Minibinder variants against an acetyltransferase from Christiangramia

The target is 4-amino-6-deoxy-N-Acetyl-D-hexosaminyl-(Lipid carrier) acetyltrasferase from Christiangramia, possibly one domain of it. Its sequence is: MIDDNPEIENFQGFSVELPAEIAGNSEVVLAIGNNKIRQKLSRKLSVNFSRALIHTKAHISENIQIGDGSVVMAMAVIHPDVQIGNHSIINTGAIVEHDAVLGDFVHISPGAVVTGNAKIGEGTHIGAGATLIPGVKIGKWATIGAGAVIISDVPDYAVVVGNPGKIVKFNKTEDE

The binder is a 76-residue minibinder, and the first parent sequence is: MEFPNDLLFVALDDDGEELTVELGDRSRTVRLPPPAPDERNEAIVSRDPDGRITVFQQVDKDDELRYRATYEVRFR

Computed backbone of the complex, before any changes:
């Protein structure tokens, strides 16, 4: 197979093939569920990323900050005083309660519930239908399994499944 | 906070076969070829200064993203 865009070879352990025709004067949205790939592309592409895209059927409360490249899907509910970083995904029917703070490249999967004052680190994926208790701190690049119930803080890179959530392994760090 | 009603919105369905593109209250569905069983469809969407919307179909296999096809989305 011939790669017609060789400049996108295995940088940082990921292989990404880019379409050659994306011009830097376009407004771009990365509709890419994989947080690490989305991060890599956001740093590689010389384009204007879109402002936060919010579906007309999402419910957005007052005093919300949502960074560029982020997407809020239909039926999502974001309560007051929430902060969401860049290139994050608040997927269909997810609930983000008051005062929650989400980093960059976070993915809140469909129907997940991020309760009040929760803190979620960069790159973390909250699986579909998962529920966090109020005030819980989830580290960076963690993975919370679908339907998991998180009742205590989760360290960086942890993979947590089940109800109650239990760490089953750790994701690889950037140095691995 | 007040968001414009004419913002571009994009969603790919769970099967990876239909990409919905919305602009304000207008909607179009782009039919993507189904991915191979071990792949997932993904998308990069651009809007140029003339308002032309282009969809770049990507395929993710084992954290490897490859370009597959380009589609232009029109609302008129």
């Amino acid at each position: 197979m011939i790669d017609d865009n060789p400049e996108i070879e295995n940088f940082q352990g990921f292989s990404v093939e880019l379409p050659a025709e994306i011009a830097g004067n376009s407004e771009v949205v990365l509709a890419i569920g994989n947080n690490k790939i989305r991060q890599k592309l956001s740093r590689k592409l010389s384009v204007n990323f879109s402002r936060a895209l919010i579906h007309t059927k999402a419910h957005i409360s007052e005093n919300i900050q949502i960074g560029d490249g982020s997407v809020v899907m239909a039926m999502a509910v974001i309560h007051p005083d929430v902060q969401i970083g860049n290139h994050s995904i608040i997927n269909t029917g997810a609930i983000v309660e008051h005062d929650a703070v989400l980093g960059d490249f976070v993915h809140i999967s469909p129907g997940a519930v991020v309760t009040g004052n929760a803190k979620i680190g960069e790159g973390t994926h909250i699986g579909a239908g998962a529920t966090l208790i109020p005030g819980v701190k989830i580290g960076k690049w963690a993975t919370i399994g679908a339907g998991a119930v998180i009742i205590s803080d989760v360290p960086d890179y942890a993979v947590v499944v089940g109800n109650p959530g239990k760490i089953v392994k750790f994701n690889k760090t950037e140095d691995e | 906070m007040e968001f414009p009603n004419d913002l571009l919105f994009v969603a790919l369905d769970d099967d990876g076969e239909e990409l919905t593109v919305e602009l304000g209250d207008r909607s179009r569905t782009v039919r993507l070829p189904p991915p191979a069983p071990d792949e997932r469809n993904e998308a990069i969407v651009s809007r140029d200064p003339d308002g032309r919307i282009t969809v770049f179909q990507q395929v993710d296999k084992d954290d490897e993203l490859r370009y597959r096809a380009t589609y232009e989305v029109r609302f008129r």

The site is mostly strand and loop. Binder strand 4 runs along target strand E27 to A31, with backbone hydrogen bonds from A43 to A31, V45 to V29 and R47 to E27. Binder strand 6 pairs with target S15 and E17 through L65. Binder strand 1 lies over H55, V71 and M73, a mix of greasy and polar surface. At one edge, binder D60 and D63 sit near target I37 and N34. Every structure and outcome here is computed; nothing has been measured. Each variant below is compared with the parent sequence of the moment, which changes only when a variant ranks above it.

1. D60 is on binder strand 5, where it rests against target I37. What follows from D60F, which trades a small acid for a large aromatic ring? Prediction: the edit is expected to hurt, and the parent sequence stays. The model finds no binding pose it can trust, so new contacts cannot be read. A likely reason is that the ring gives up the acid's charge and polarity beside polar N34.

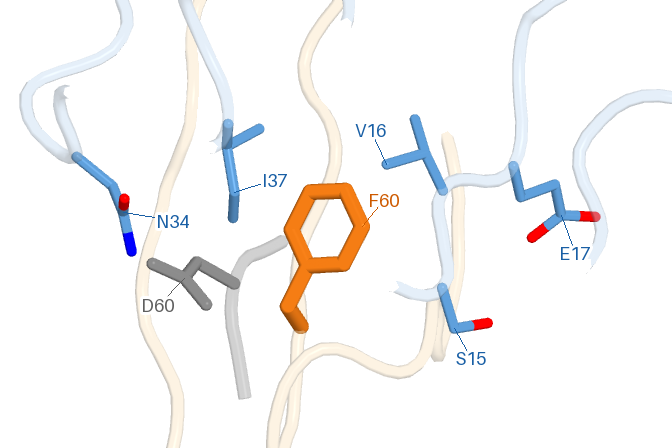
Close-up of D60F laid onto the earlier design's pose, with the old side chain gray, the new one orange and target S15, V16, E17, N34 and I37 blue. Only one of the repeated predictions is pictured each time, with dashes for its possible hydrogen bonds; the discussion ignores those that don't recur across predictions.

2. Binder M1, in the leading loop, touches target I64, while A43 on strand 4 pairs backbone to backbone with target A31. How does the variant M1Q + A43I compare? Prediction: it is inferior by the score, and neither edit is kept. No reliable pose emerges. Isoleucine is much bulkier than alanine and may crowd the paired strands, but the two edits are not separated.

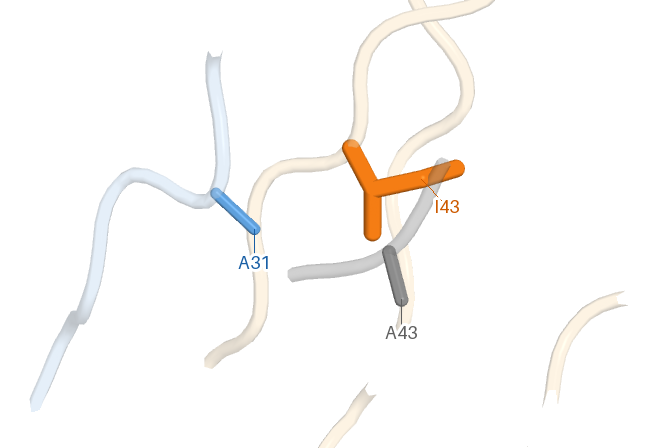
Close-up of A43I with target A31.

3. Binder I44 on strand 4 sits against target L30 and L41. L65 on strand 6 pairs with the backbone of S15 and E17 and covers I37. What does I44Y + L65F do? Prediction: the variant underperforms in silico by a large margin, so the parent sequence is unchanged. Again the model settles on no dependable pose. Both new side chains are larger than the old ones, which may not suit a close-fitting greasy patch; which edit matters more is unknown.

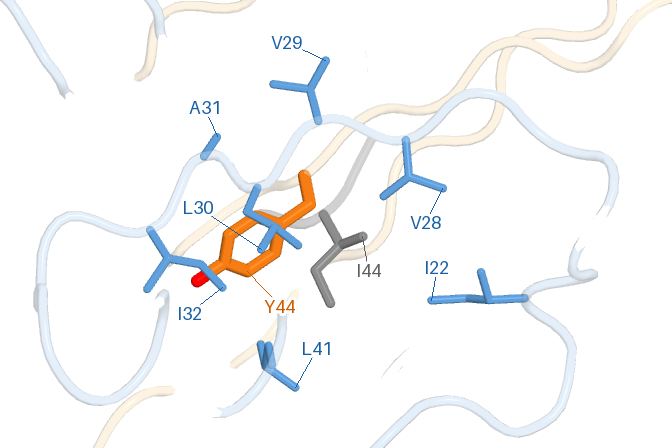
Close-up of I44Y laid onto the earlier design's pose, with target I22, V28, V29, L30, A31, I32 and L41.

4. Binder D48, at the end of strand 4, only brushes target S26, and R68 on strand 6 has no lasting contact. Is D48T + R68M a gain or a loss? Prediction: the variant is superior by the score, and both edits carry forward into the new parent sequence. T48 still only brushes S26, and M68 has no steady partner. The contacts do not explain the gain, nor which edit brings it.

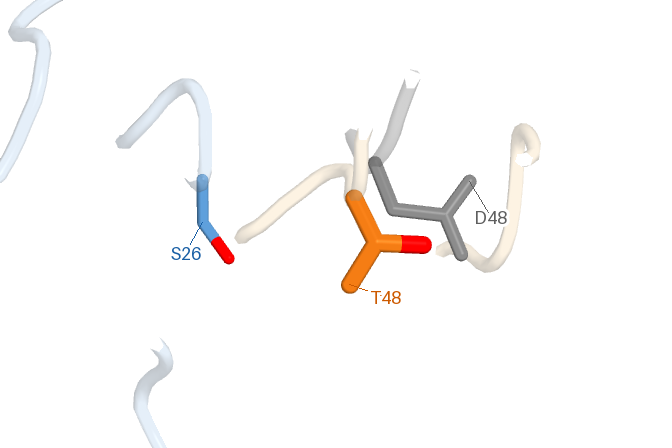
Close-up of D48T with target S26.

5. Binder V10 on strand 1 lightly meets target A31 and M73, and L65 covers I37. Where does V10F + L65N rank? Prediction: below the parent sequence, which it underperforms in silico, so both edits are dropped. No trustworthy pose is found. Asparagine is polar and probably a poor match for greasy I37, though V10F may share the blame.

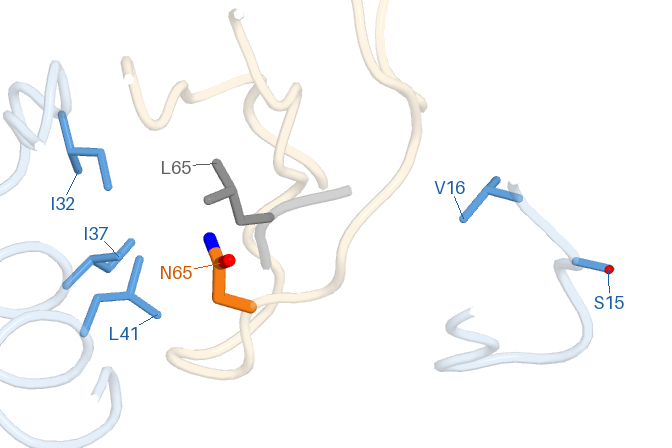
Close-up of L65N with target S15, V16, I32, I37 and L41.

6. Binder E64 on strand 6 makes only slight contact with target I37. Would leucine, in the single edit E64L, do better or worse beside that isoleucine? Prediction: the edit is expected to hurt badly, and E64 stays. The model loses its confident pose. Removing the charge is the plain chemical difference, but such light contact does not account for so large a drop.

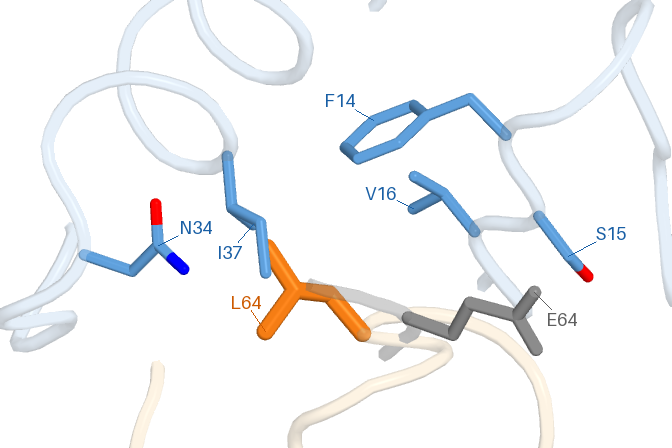
Close-up of E64L laid onto the earlier design's pose, with target F14, S15, V16, N34 and I37.

7. Binder L8 on strand 1 grazes target V29 and L53. What changes with L8W? Prediction: the edit is expected to help, and W8 joins the parent sequence. The pose shifts, and W8 now hydrogen-bonds to target E27 and S50 while covering V29 and L53. Nearby, binder F9 gains I54 and binder V30 gains I8. Tryptophan probably suits this mixed patch because it offers both a broad greasy surface and a polar group.

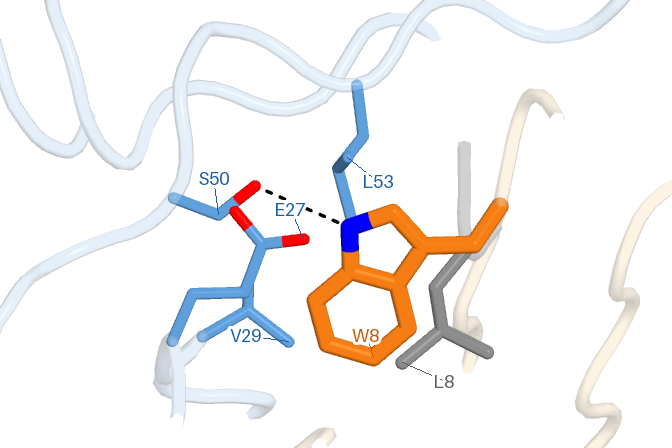
Close-up of L8W with target E27, V29, S50 and L53.

8. In this parent sequence, binder D60 hydrogen-bonds to target N34 and rests on I37. How does D60L fare, with a greasy side chain smaller than phenylalanine? Prediction: it is far inferior by the score, and D60 is retained. The pose moves, L60 only grazes I37, and the N34 hydrogen bond is gone. Binder I44 also loses L41, and L65 loses I37. Leucine's side chain cannot hydrogen-bond, which likely contributes.

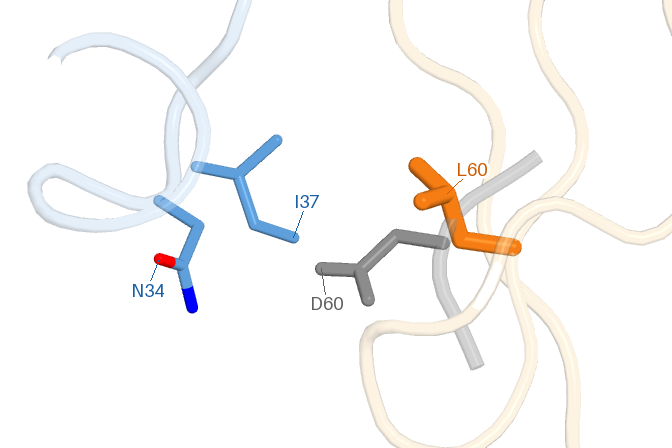
Close-up of D60L with target N34 and I37.

9. Binder F3, in the leading loop, has no steady target contact here. Does F3R, a swap from greasy to positively charged, matter? Prediction: it does, since the variant outperforms the parent sequence in silico, and R3 is kept. R3 finds no steady contact either. The pose shifts, and binder V30 loses I8 while R47 loses its salt bridge with E27. The contacts therefore leave the gain unexplained.

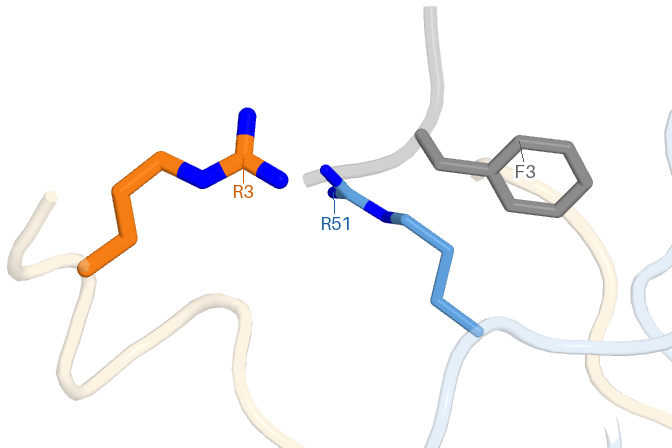
Close-up of F3R, the old binder laid onto the new pose, with target R51.

10. With R3 in place, binder D60 touches target I37 but shows no hydrogen bond to N34. Does D60L rank differently in this new setting? Prediction: no, the edit is again expected to hurt badly, and the parent sequence stands. L60 has no steady contact, and binder L65 loses I37 and L41. M68 gains a backbone hydrogen bond with S15 and touches L18, while A69 reaches F14. Losing the acid's polarity at this edge may again be costly.

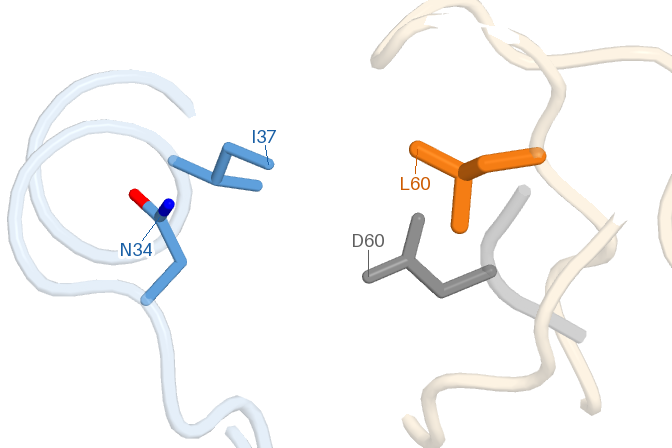
Close-up of D60L with target N34 and I37.

11. Binder F9 on strand 1 covers target L53, I54, H55, V71 and M73, and R47 on strand 4 pairs with the backbone of E27. What happens with F9L + R47Q? Prediction: the variant is far inferior by the score, and neither edit is adopted. Q47 keeps the backbone pairing, but L9 reaches only H55 and M73, and W8 no longer packs against E27. Leucine is smaller than phenylalanine and lacks its ring, a plausible cause, although R47Q came along.

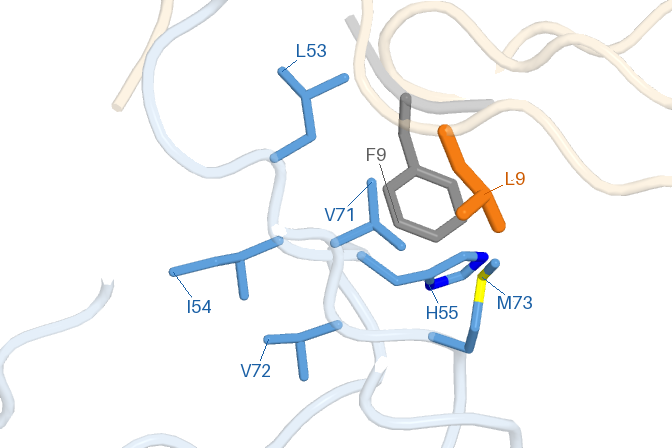
Close-up of F9L with target L53, I54, H55, V71, V72 and M73.

12. Binder E22 on strand 2 hydrogen-bonds to target H55, next to the surface F9 covers. How does F9W + E22Y, two larger aromatics, compare? Prediction: it underperforms in silico by a wide margin, so F9 and E22 remain. W9 keeps most of its contacts but loses I54, and Y22 has no steady partner. The pose shifts, with V10 losing V29, A11 losing M73 and F56 losing L18. Loss of the E22 hydrogen bond may contribute, but the edits are not tested apart.

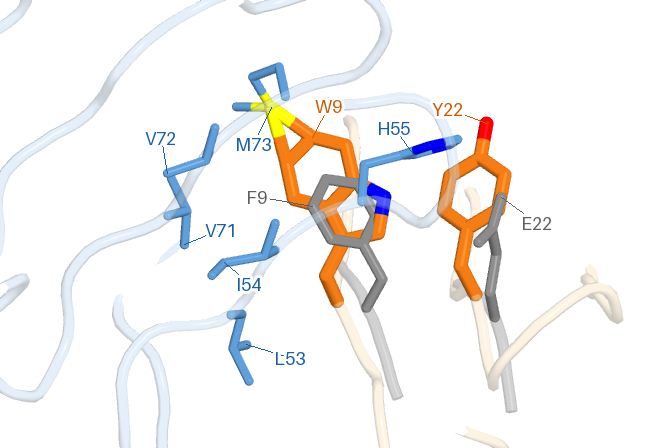
Close-up of F9W and E22Y with target L53, I54, H55, V71, V72 and M73.

13. Binder W8 spans target E27, V29, S50 and L53, while Y67 on strand 6 covers F14 and S15. What does W8F + Y67T do? Prediction: the variant is expected to hurt, and the parent sequence holds. F8 touches only L53, and T67 has no steady contact. R47 regains its salt bridge with E27, but F56 loses L18. Both new side chains are smaller and cover less surface, a likely reason that does not tell them apart.

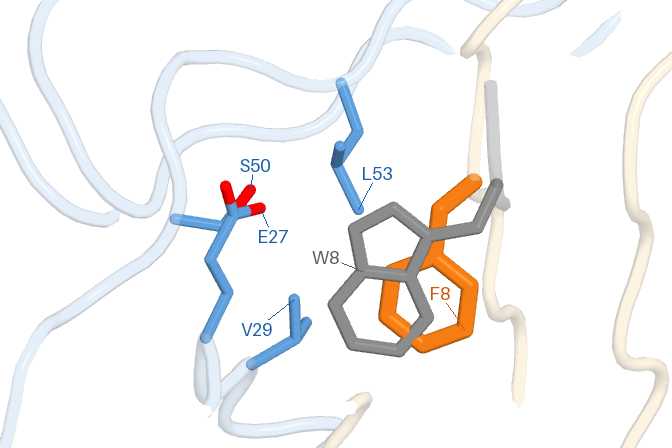
Close-up of W8F with target E27, V29, S50 and L53.

14. Y67 can also be changed alone. Does Y67L, which removes the ring but stays greasy, gain or lose ground? Prediction: neither, as the variant is level with the parent sequence by the score and is not carried forward. L67 leaves F14 and S15 for V16. R47 regains its E27 salt bridge and D63 touches I37, while L65 loses L41. Leucine is probably tolerated because this stretch offers it another greasy neighbor.

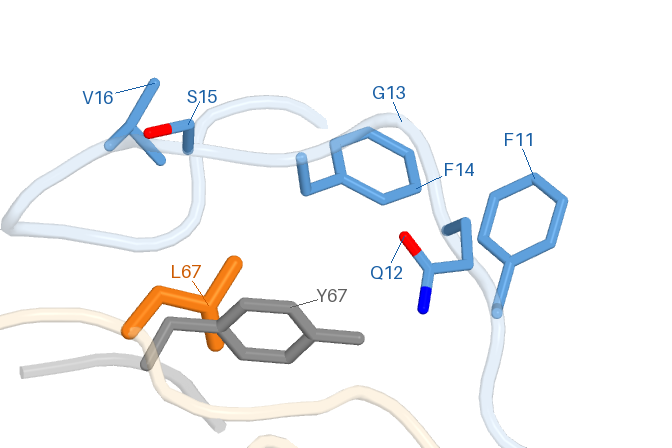
Close-up of Y67L with target F11, Q12, G13, F14, S15 and V16.

15. Binder L7, in the loop before strand 1, has no steady contact, and F9 still covers L53, I54, H55, V71 and M73. What comes of L7Q + F9Y? Prediction: the variant is superior by the score, and both edits enter the parent sequence. Q7 still has no steady contact. Y9 keeps L53, I54, H55 and V71 but gives up M73, while R3 gains T56, W8 again packs against E27, and L65 gains V16. Tyrosine keeps the aromatic ring and adds polarity, which may suit a patch containing H55; the share due to L7Q is unknown.

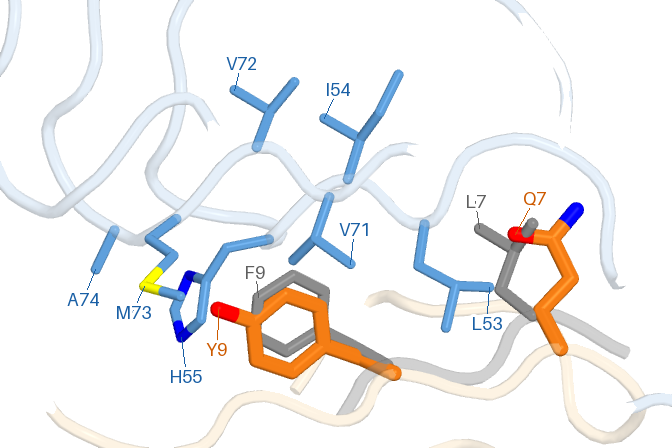
Close-up of F9Y and L7Q with target L53, I54, H55, V71, V72, M73 and A74.

The last parent sequence is the best overall, and its predicted rank is far above that of the starting design. It carries F3R, L7Q, L8W, F9Y, D48T and R68M: MERPNDQWYVALDDDGEELTVELGDRSRTVRLPPPAPDERNEAIVSRTPDGRITVFQQVDKDDELRYMATYEVRFR

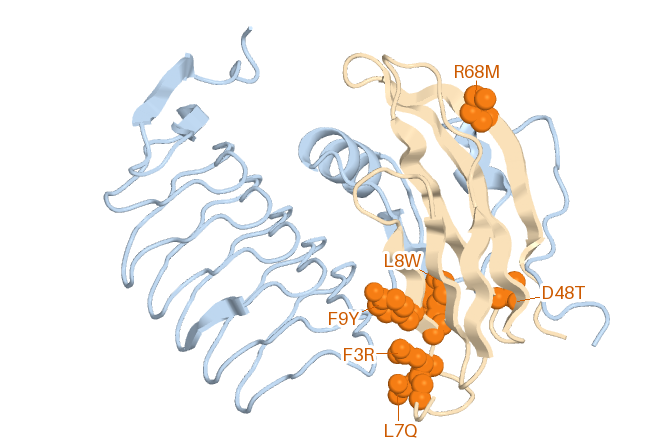
The whole final complex, target pale blue and binder pale orange, with the side chains that differ from the start as orange spheres.

What do the predictions favor at this site? The core is binder strand 4 along target E27 to A31, where A43, V45 and R47 pair through the backbone and I44 fills the greasy space by L30 and L41. Larger side chains at 43 and 44 appear only in losing pairs, so caution there is reasonable but unproven. On strand 1, position 8 favors tryptophan, which gains on its own and bridges polar E27 and S50 with greasy V29 and L53. Position 9 seems to want a phenylalanine- or tyrosine-sized ring over L53 to V71; leucine and tryptophan both rank lower there, each alongside a second edit. At the N34 and I37 edge, keep the acid at D60, since phenylalanine and leucine each lose there as single edits, and keep E64, where leucine is strongly disfavored. L65 is best left greasy and no larger than leucine, though its evidence also comes from pairs. Position 67 accepts tyrosine or leucine about equally, while threonine is doubtful. The gains involving positions 3, 7, 48 and 68 are not explained by contacts, so they offer no firm rule about side chains.